# Fitting a nanobody to a Brevundimonas Tat pathway signal protein

A phenylalanine at the very end of the chain marks this site on the Tat pathway signal protein from Brevundimonas. It closes a strand that lies near a proline-rich loop and the start of a helix. All structures and binding effects here are computed, and none has been tested by experiment.

Target sequence: MTGGSGGGGGGARQTYIQIGTSTANFSRAGGRRGVLTVETGLDVADTDLHARALQSAPRLRAAYNTVITRVAAGLRGDSPPDVERLARELQAATDQALGRAGARFLLGTVMAF

Starting nanobody: QVQLVESGGGLVQAGGSLRLSCAASGSISSVLEMGWYRQAPGKQRELVATINSDGSTKYADSVKGRFTISRDNAKNTVYLQMNSLKPEDTAVYYCRHYLRYRGGWALYWGQGTQVTVSS

In silico complex, binder last:
């Protein structure tokens, strides 16, 4: 899996961190189960913060799972969500988990089926 | 299952123009929205422009009047005409497609194309 999320490619140092794929269930019309799937990563230029983000990956995944579960609870089937708002919420969760700004959240592939 | 490929980037003098293209291939159904984002060095990715299936558009304030987004639904391709380019427009430009499928929807990104505007 590679995200079309955009990130710092081509540099002398790899700044991208793949955090992983988060999933959450939601209820479709008629009660059928749907699954929201979100690929997540970070682009972190600062070397110290990059190391902190790597060490914090489980905490980041947990924070992202919380956000994504809440977003999934609001889904109503075929209507697309506001994915720009989702990215902002995941950015906020990143900053909170790391205790500072500077790690750029990269929203990858988002699916709901 | 879907790949987006951008093209048309390059080096251009300030005041010049470029036209970006992004074609989608793979398991394509209905494309609800196509769009362009950019990331300058040391900055976060920002929205540039979007175009919906009904043709309605949205632009970032910084590009209004200079950039025009358009789409070719038959080719699943989005374009960005960039006129009156400024050094501040220097960035990697990424396309995004928002697809509707029978059982759901998906959002995909391209790999990016570099635009460099020299003074």
């Amino acid at each position: 899996m590679t995200g079309g999320s955009g990130g710092g490619g081509g540099g002398a140092r790899q700044t991208y961190i793949q955090i992983g794929t988060s999933t959450a269930n939601f209820s479709r019309a008629g009660g059928r189960r749907g699954v929201l799937t979100v690929e997540t990563g970070l682009d972190v230029a600062d070397t110290d913060l990059h190391a902190r983000a790597l060490q914090s990956a489980p905490r980041l995944r947990a924070a992202y799972n919380t956000v994504i579960t809440r977003v999934a609870a609001g889904l109503r089937g075929d209507s697309p969500p506001d994915v720009e708002r989702l990215a902002r919420e995941l950015q906020a969760a990143t900053d909170q988990a790391l205790g500072r700004a500077g790690a750029r959240f990269l929203l990858g592939t988002v699916m709901a089926f | 299952q879907v790949q987006l490929v951008e093209s048309g980037g390059g080096l251009v003098q300030a005041g010049g123009s470029l036209r970006l293209s992004c074609a989608a291939s793979g398991s394509i159904s209905s494309v609800l929205e196509m769009g362009w984002y950019r990331q300058a060095p040391g900055k976060q990715r920002e929205l540039v422009a979007t175009i919906n299936s009904d043709g309605s558009t949205k632009y970032a304030d910084s590009v209004k009047g200079r950039f025009t987004i358009s789409r070719d639904n038959a080719k699943n391709t989005v374009y960005l005409q960039m006129n009156s380019l400024k050094p501040e427009d220097t960035a990697v430009y990424y396309c995004r497609h928002y697809l509707r499928y029978r059982g759901g929807w998906a959002l995909y990104w391209g790999q990016g194309t570099q635009v460099t505007v020299s003074s």

Initially, the nanobody's CDR3 loop pairs with the target strand, with backbone hydrogen bonds from binder Trp105 and Leu107 to target Ala112 and Val110. Binder Arg96 forms a salt bridge with target Glu84. Every replacement is made in the nanobody, starting from the best design so far, called the parent sequence.

## CDR3 along the target strand and loop

Q: Binder Gly104 grazes target Arg28, Ala112 and Phe113, while binder Trp105 lies against target Leu36, Pro81 and Val110 through Ala112. What do G104S and W105F do?

A: The modelled interface deteriorates sharply. Ser104 meets target Phe113, and Phe105 keeps the backbone bond but now rests on target Asp78 through Pro81. The pose shifts and neighboring contacts disappear. Either the smaller ring or the loss of glycine's flexibility could be responsible.

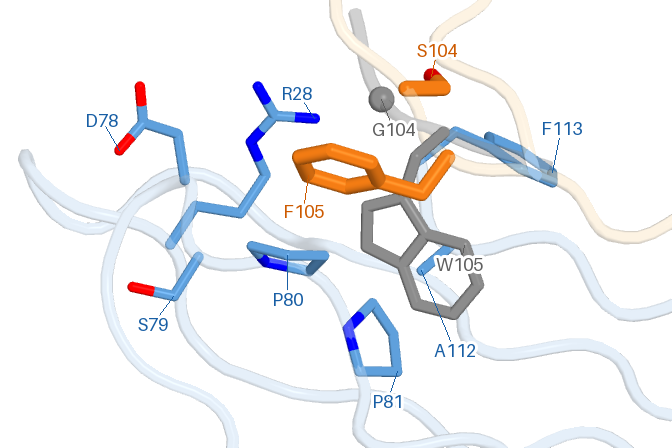
W105F and G104S (old side chains gray, new orange) with target Arg28, Asp78 through Pro81, Ala112 and Phe113 (blue). The close-ups each come from a single predicted structure, whose polar contacts are dashed; only those that persist from model to model count as bonds in the text.

Q: Binder Tyr98 rests on target Pro80, and binder Tyr101 on target Phe113. How does a design with Y98E and Y101W fare?

A: It is predicted to bind more weakly. In a shifted pose, Trp101 still meets target Phe113, but Glu98 hardly reaches the proline. A carboxylate probably suits that nonpolar ring poorly, although the bulkier tryptophan may contribute.

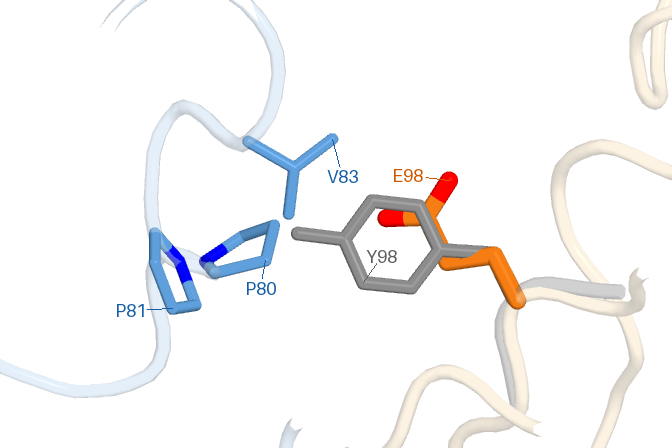
Y98E beside target Pro80, Pro81 and Val83.

Q: Binder Arg100 hydrogen-bonds to the backbone of target Asp78, and binder Leu107 touches target Val83 and Val110. What follows from R100T and L107Y?

A: The pair is strongly disfavored by the calculation. Thr100 has no lasting target contact, while Tyr107 retains leucine's partners. The cost may come from losing arginine's reach or from crowding a ring against the valines.

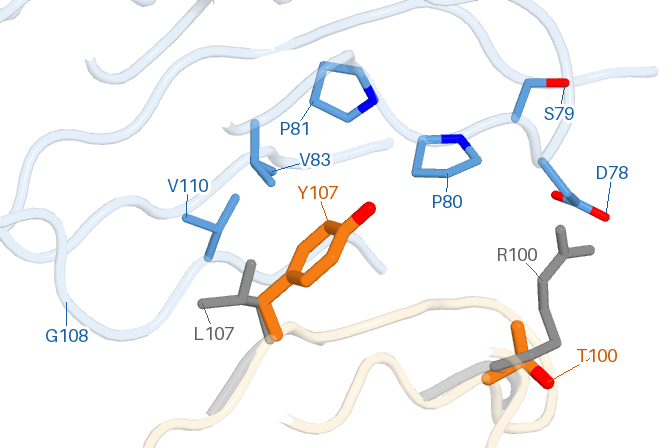
L107Y and R100T with target Asp78 through Pro81, Val83 and Val110.

Q: Binder Leu32, in CDR1, makes no stable target contact, and binder Tyr98 touches target Pro80. What happens with L32V and Y98L?

A: Predicted binding is essentially unchanged, and the parent sequence stays. Val32 remains out of contact, and Leu98 takes over against target Pro80, suggesting that this contact needs no aromatic ring.

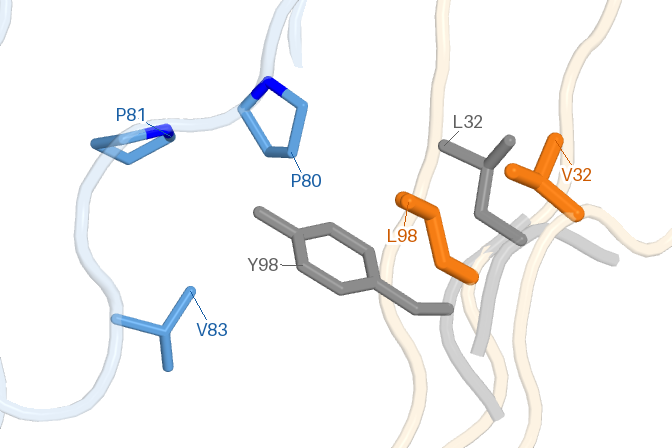
Y98L and L32V with target Pro80, Pro81 and Val83.

Q: Binder Leu107 sits against target Val83 and Val110, and binder Tyr108 against target Thr109 and Met111. What do L107D and Y108I do?

A: They are predicted to weaken binding greatly. The pose moves, Asp107 keeps only its backbone bond, and Ile108 touches target Thr109 without reaching Met111. Placing a charge against the valines is a likely penalty, perhaps compounded by reduced coverage of the strand.

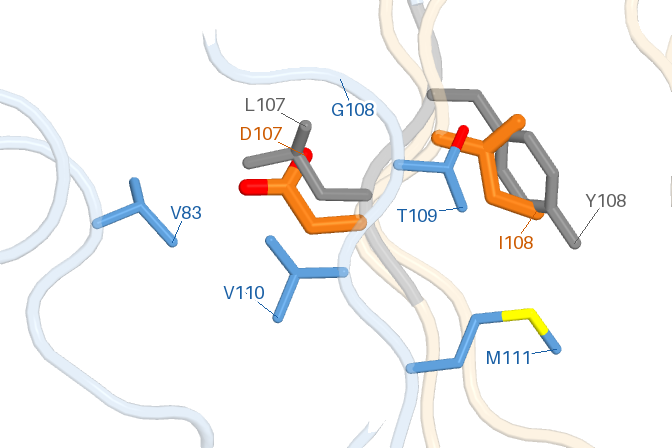
L107D and Y108I with target Val83 and Gly108 through Met111.

Q: Suppose the design carries Y101F, where tyrosine meets target Phe113, and L107I, where leucine meets the same target valines. What is expected?

A: The calculation finds little difference, so neither replacement is kept. Both new side chains preserve the old contacts. Tyrosine's hydroxyl appears dispensable at binder position 101, and isoleucine seems tolerable at 107 in this setting.

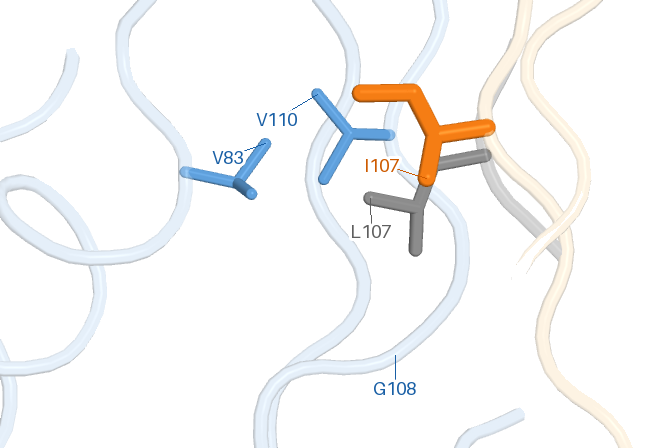
L107I beside target Val83, Gly108 and Val110.

## Around the target prolines and terminal phenylalanine

Q: Binder Leu32 has no regular partner, and binder Tyr101 leans on target Phe113. How do L32Y and Y101Q affect the interface?

A: The modelled interface improves, and this design becomes the parent sequence. Tyr32 brushes target Pro80, while Gln101 and now binder Ala106 touch target Phe113. In the shifted pose, binder Arg100 loses its hydrogen bond and Trp105 leaves target Leu36 and Val110. The gain may reflect a better overall fit, but cannot be assigned to either replacement alone.

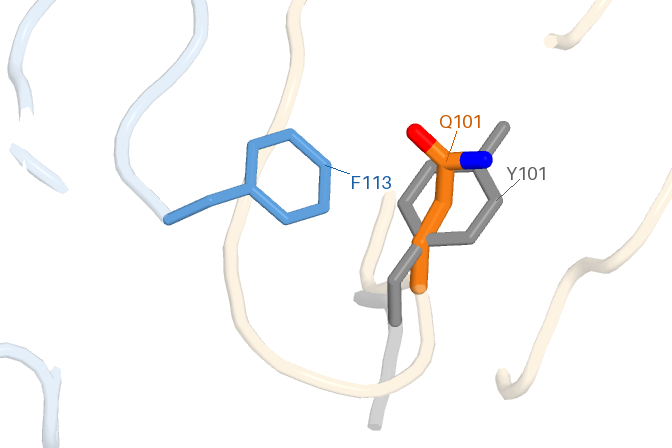
Y101Q beside target Phe113.

Q: Binder Tyr32 skims target Pro80. Binder Tyr98 now touches target Pro80 and Val83 and hydrogen-bonds to the Pro81 backbone. What comes of Y32E and Y98E?

A: This design is predicted to bind much more weakly. The pose changes, Glu32 loses touch with the target, and Glu98 retains only target Pro80. Added negative charge is plausibly unwelcome on a nonpolar patch flanked by target Asp78 and Glu84.

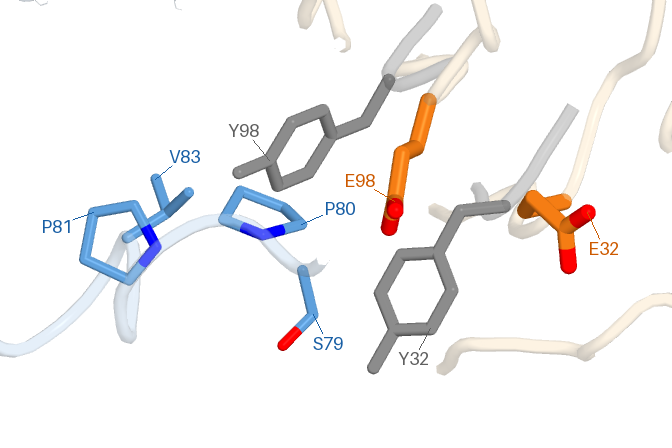
Y98E and Y32E with target Ser79, Pro80, Pro81 and Val83.

Q: With binder Tyr32 at the edge of target Pro80 and binder Gln101 against target Phe113, what do Y32L and Q101E do?

A: They are predicted to diminish binding substantially. Leu32 finds no stable partner, Glu101 still touches target Phe113, and binder Tyr98 leaves target Val83 as the pose shifts. Removing the tyrosine, setting a charge beside the phenylalanine, or both could explain it.

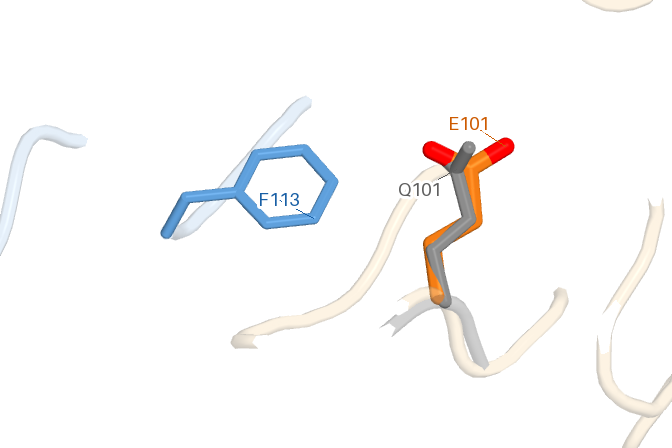
Q101E beside target Phe113.

Q: Binder Tyr98 bonds to the backbone of target Pro81 and touches Pro80 and Val83, while binder Leu107 covers target Val83 and Val110. What about Y98F with L107I?

A: The modelled interface deteriorates markedly. In an altered pose, Phe98 touches only target Pro80, and Ile107 keeps just its backbone bond. Since L107I was tolerated earlier, suspicion falls on a ring at 98 that lacks its hydroxyl, though the parent sequence has changed since then.

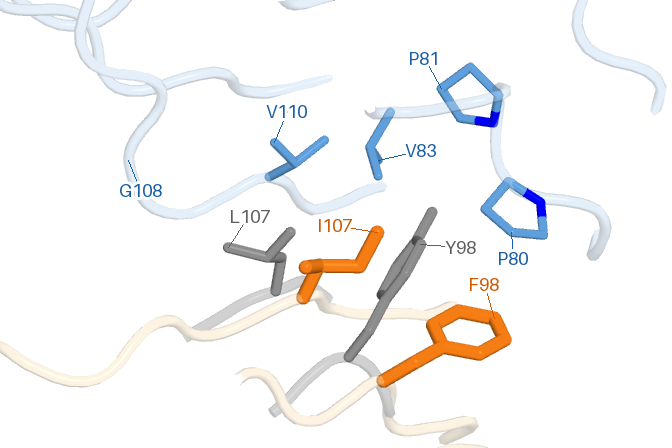
L107I and Y98F with target Pro80, Pro81, Val83 and Val110.

Q: Binder Ser30 has no persistent target contact, while binder Tyr98 engages target Pro80, Pro81 and Val83. How do S30G and Y98L fare?

A: They are predicted to strengthen binding, and both enter the parent sequence. Gly30 stays out of contact, Leu98 settles against target Pro81, and binder Trp105 gains a hydrogen bond to the backbone of target Gly77. The tyrosine's hydrogen bond is thus not essential. A compact leucine or a more flexible CDR1 may let the loops seat better.

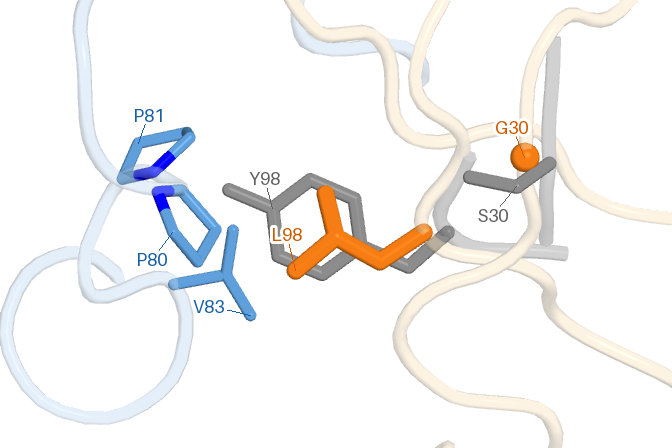
Y98L and S30G with target Pro80, Pro81 and Val83.

Q: Binder Tyr32 now rests on target Pro80, and binder Gln101 remains on target Phe113. What results from Y32S and Q101T?

A: The calculation heavily disfavors this design. Ser32 and Thr101 scarcely reach those partners, and binder Trp105, Ala106 and Leu107 also lose contacts. The shorter side chains probably leave gaps that loosen CDR3.

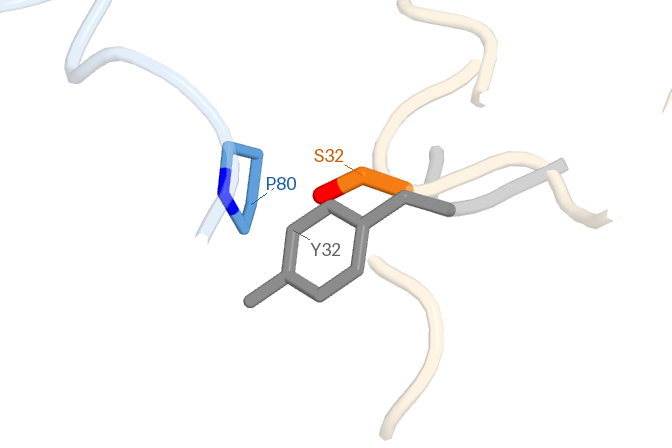
Y32S beside target Pro80.

## Across CDR3 and CDR1

Q: Binder Arg100 only grazes target Gly77, and binder Tyr108 covers target Thr109 and Met111. What do R100H and Y108S do?

A: They are predicted to weaken binding. Neither His100 nor Ser108 holds a steady contact. The tyrosine had more contact to lose, so uncovering the strand is the likelier cause, although this design does not isolate it.

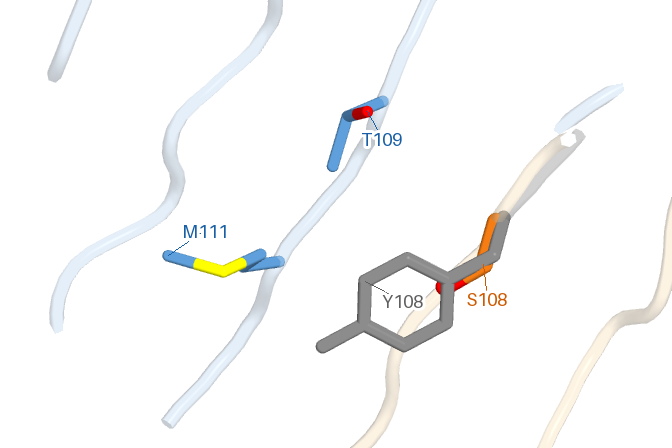
Y108S beside target Thr109 and Met111.

Q: Binder Tyr32 and Leu98 lie against target Pro80 and Pro81, respectively. What is the effect of Y32F and L98F?

A: Predicted binding is far weaker. Both phenylalanines touch target Pro80, and Phe98 also reaches target Val83. Binder Arg100 gains a salt bridge to target Asp78, but binder Trp105 trades its hydrogen bonds with target Gly77 and Ser79 for contact with Leu36 and Val110. That looser hold on the target loop may outweigh the gains.

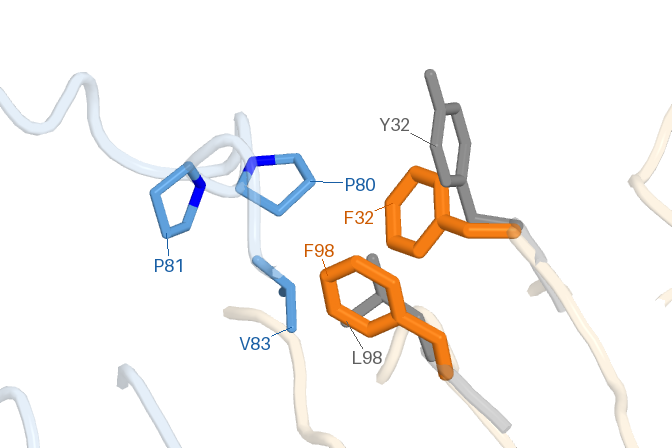
L98F and Y32F with target Pro80, Pro81 and Val83.

Q: Binder Gln101 touches target Phe113. Binder Trp105 lies along target Ser79 through Pro81 and bonds to the backbones of Gly77, Ser79 and Ala112. What follows from Q101S and W105I?

A: The design is strongly disfavored by the calculation. No reliable bound arrangement emerges, so its contacts cannot be described. Isoleucine lacks tryptophan's broad ring and side-chain hydrogen-bond donor, a plausible cause, though shortening binder residue 101 may also matter.

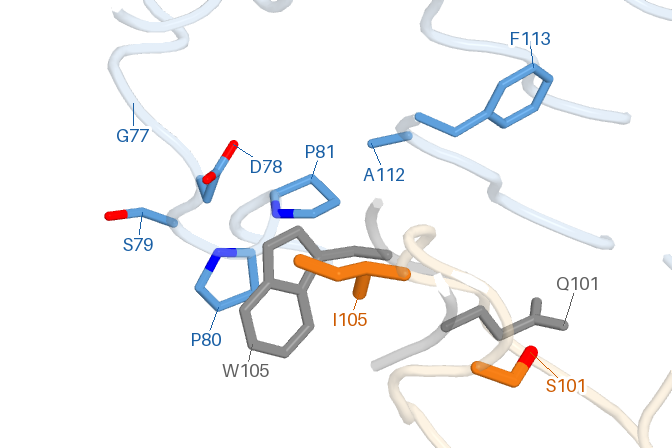
W105I and Q101S with target Gly77 through Pro81, Ala112 and Phe113.

Q: Neither Gly30 nor Met34 in the binder's CDR1 consistently touches the target. What do G30F and M34Q do?

A: They are predicted to boost binding, and both are carried forward. Phe30 and Gln34 also lack steady target contacts. Binder Trp105 gains contact with target Asp78, while binder Leu98, Ala106 and Tyr108 lose target Pro81, Phe113 and Met111, respectively. These contacts do not explain the gain, which could be an indirect effect of loop shape.

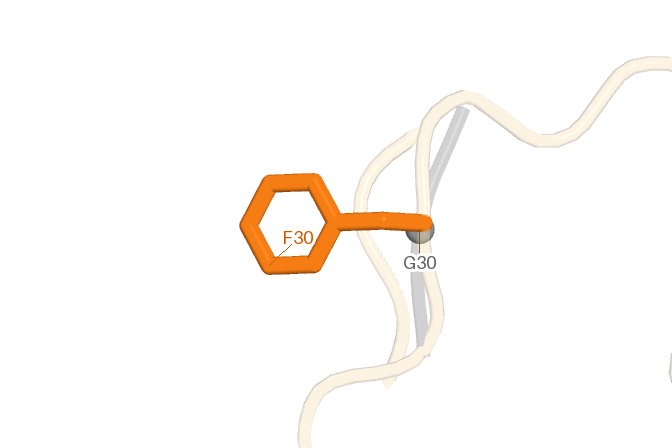
G30F, with no target residue close enough to be drawn.

## What this target wants from a binder

The best design overall combines S30F, L32Y, M34Q, Y98L and Y101Q. It is predicted to bind far more tightly than the starting nanobody, with a confidently modelled interface.

Final nanobody: QVQLVESGGGLVQAGGSLRLSCAASGSISFVYEQGWYRQAPGKQRELVATINSDGSTKYADSVKGRFTISRDNAKNTVYLQMNSLKPEDTAVYYCRHLLRQRGGWALYWGQGTQVTVSS

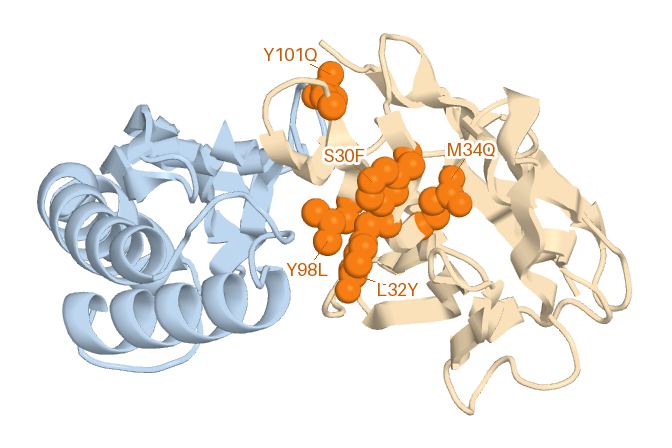
The final complex, with the target pale blue, the binder pale orange and side chains that differ from the start as orange spheres.

The predictions favor a CDR3 that pairs its backbone with target Val110 and Ala112. They favor tryptophan at binder position 105, spread over the proline-rich loop and hydrogen-bonded to its backbone, with leucine at 107 against the target valines and tyrosine at 108 over target Thr109.

Near target Pro80, the preferred binder combination is tyrosine at 32 and a compact, nonpolar leucine at 98. At 101, the uncharged glutamine is long enough to reach target Phe113. Polar contacts complete the modelled interface, with binder Arg96, Gln39 and Gln44 meeting target Glu84, Asp43 and Arg104, though these positions were never varied.

The calculation disfavors designs with acidic residues at binder positions 32, 98, 101 or 107, small polar residues at 32, 101 or 108, phenylalanine at 98, or replacements of Trp105 or Arg100. Because the replacements come in pairs, each of these preferences is an inference from combinations.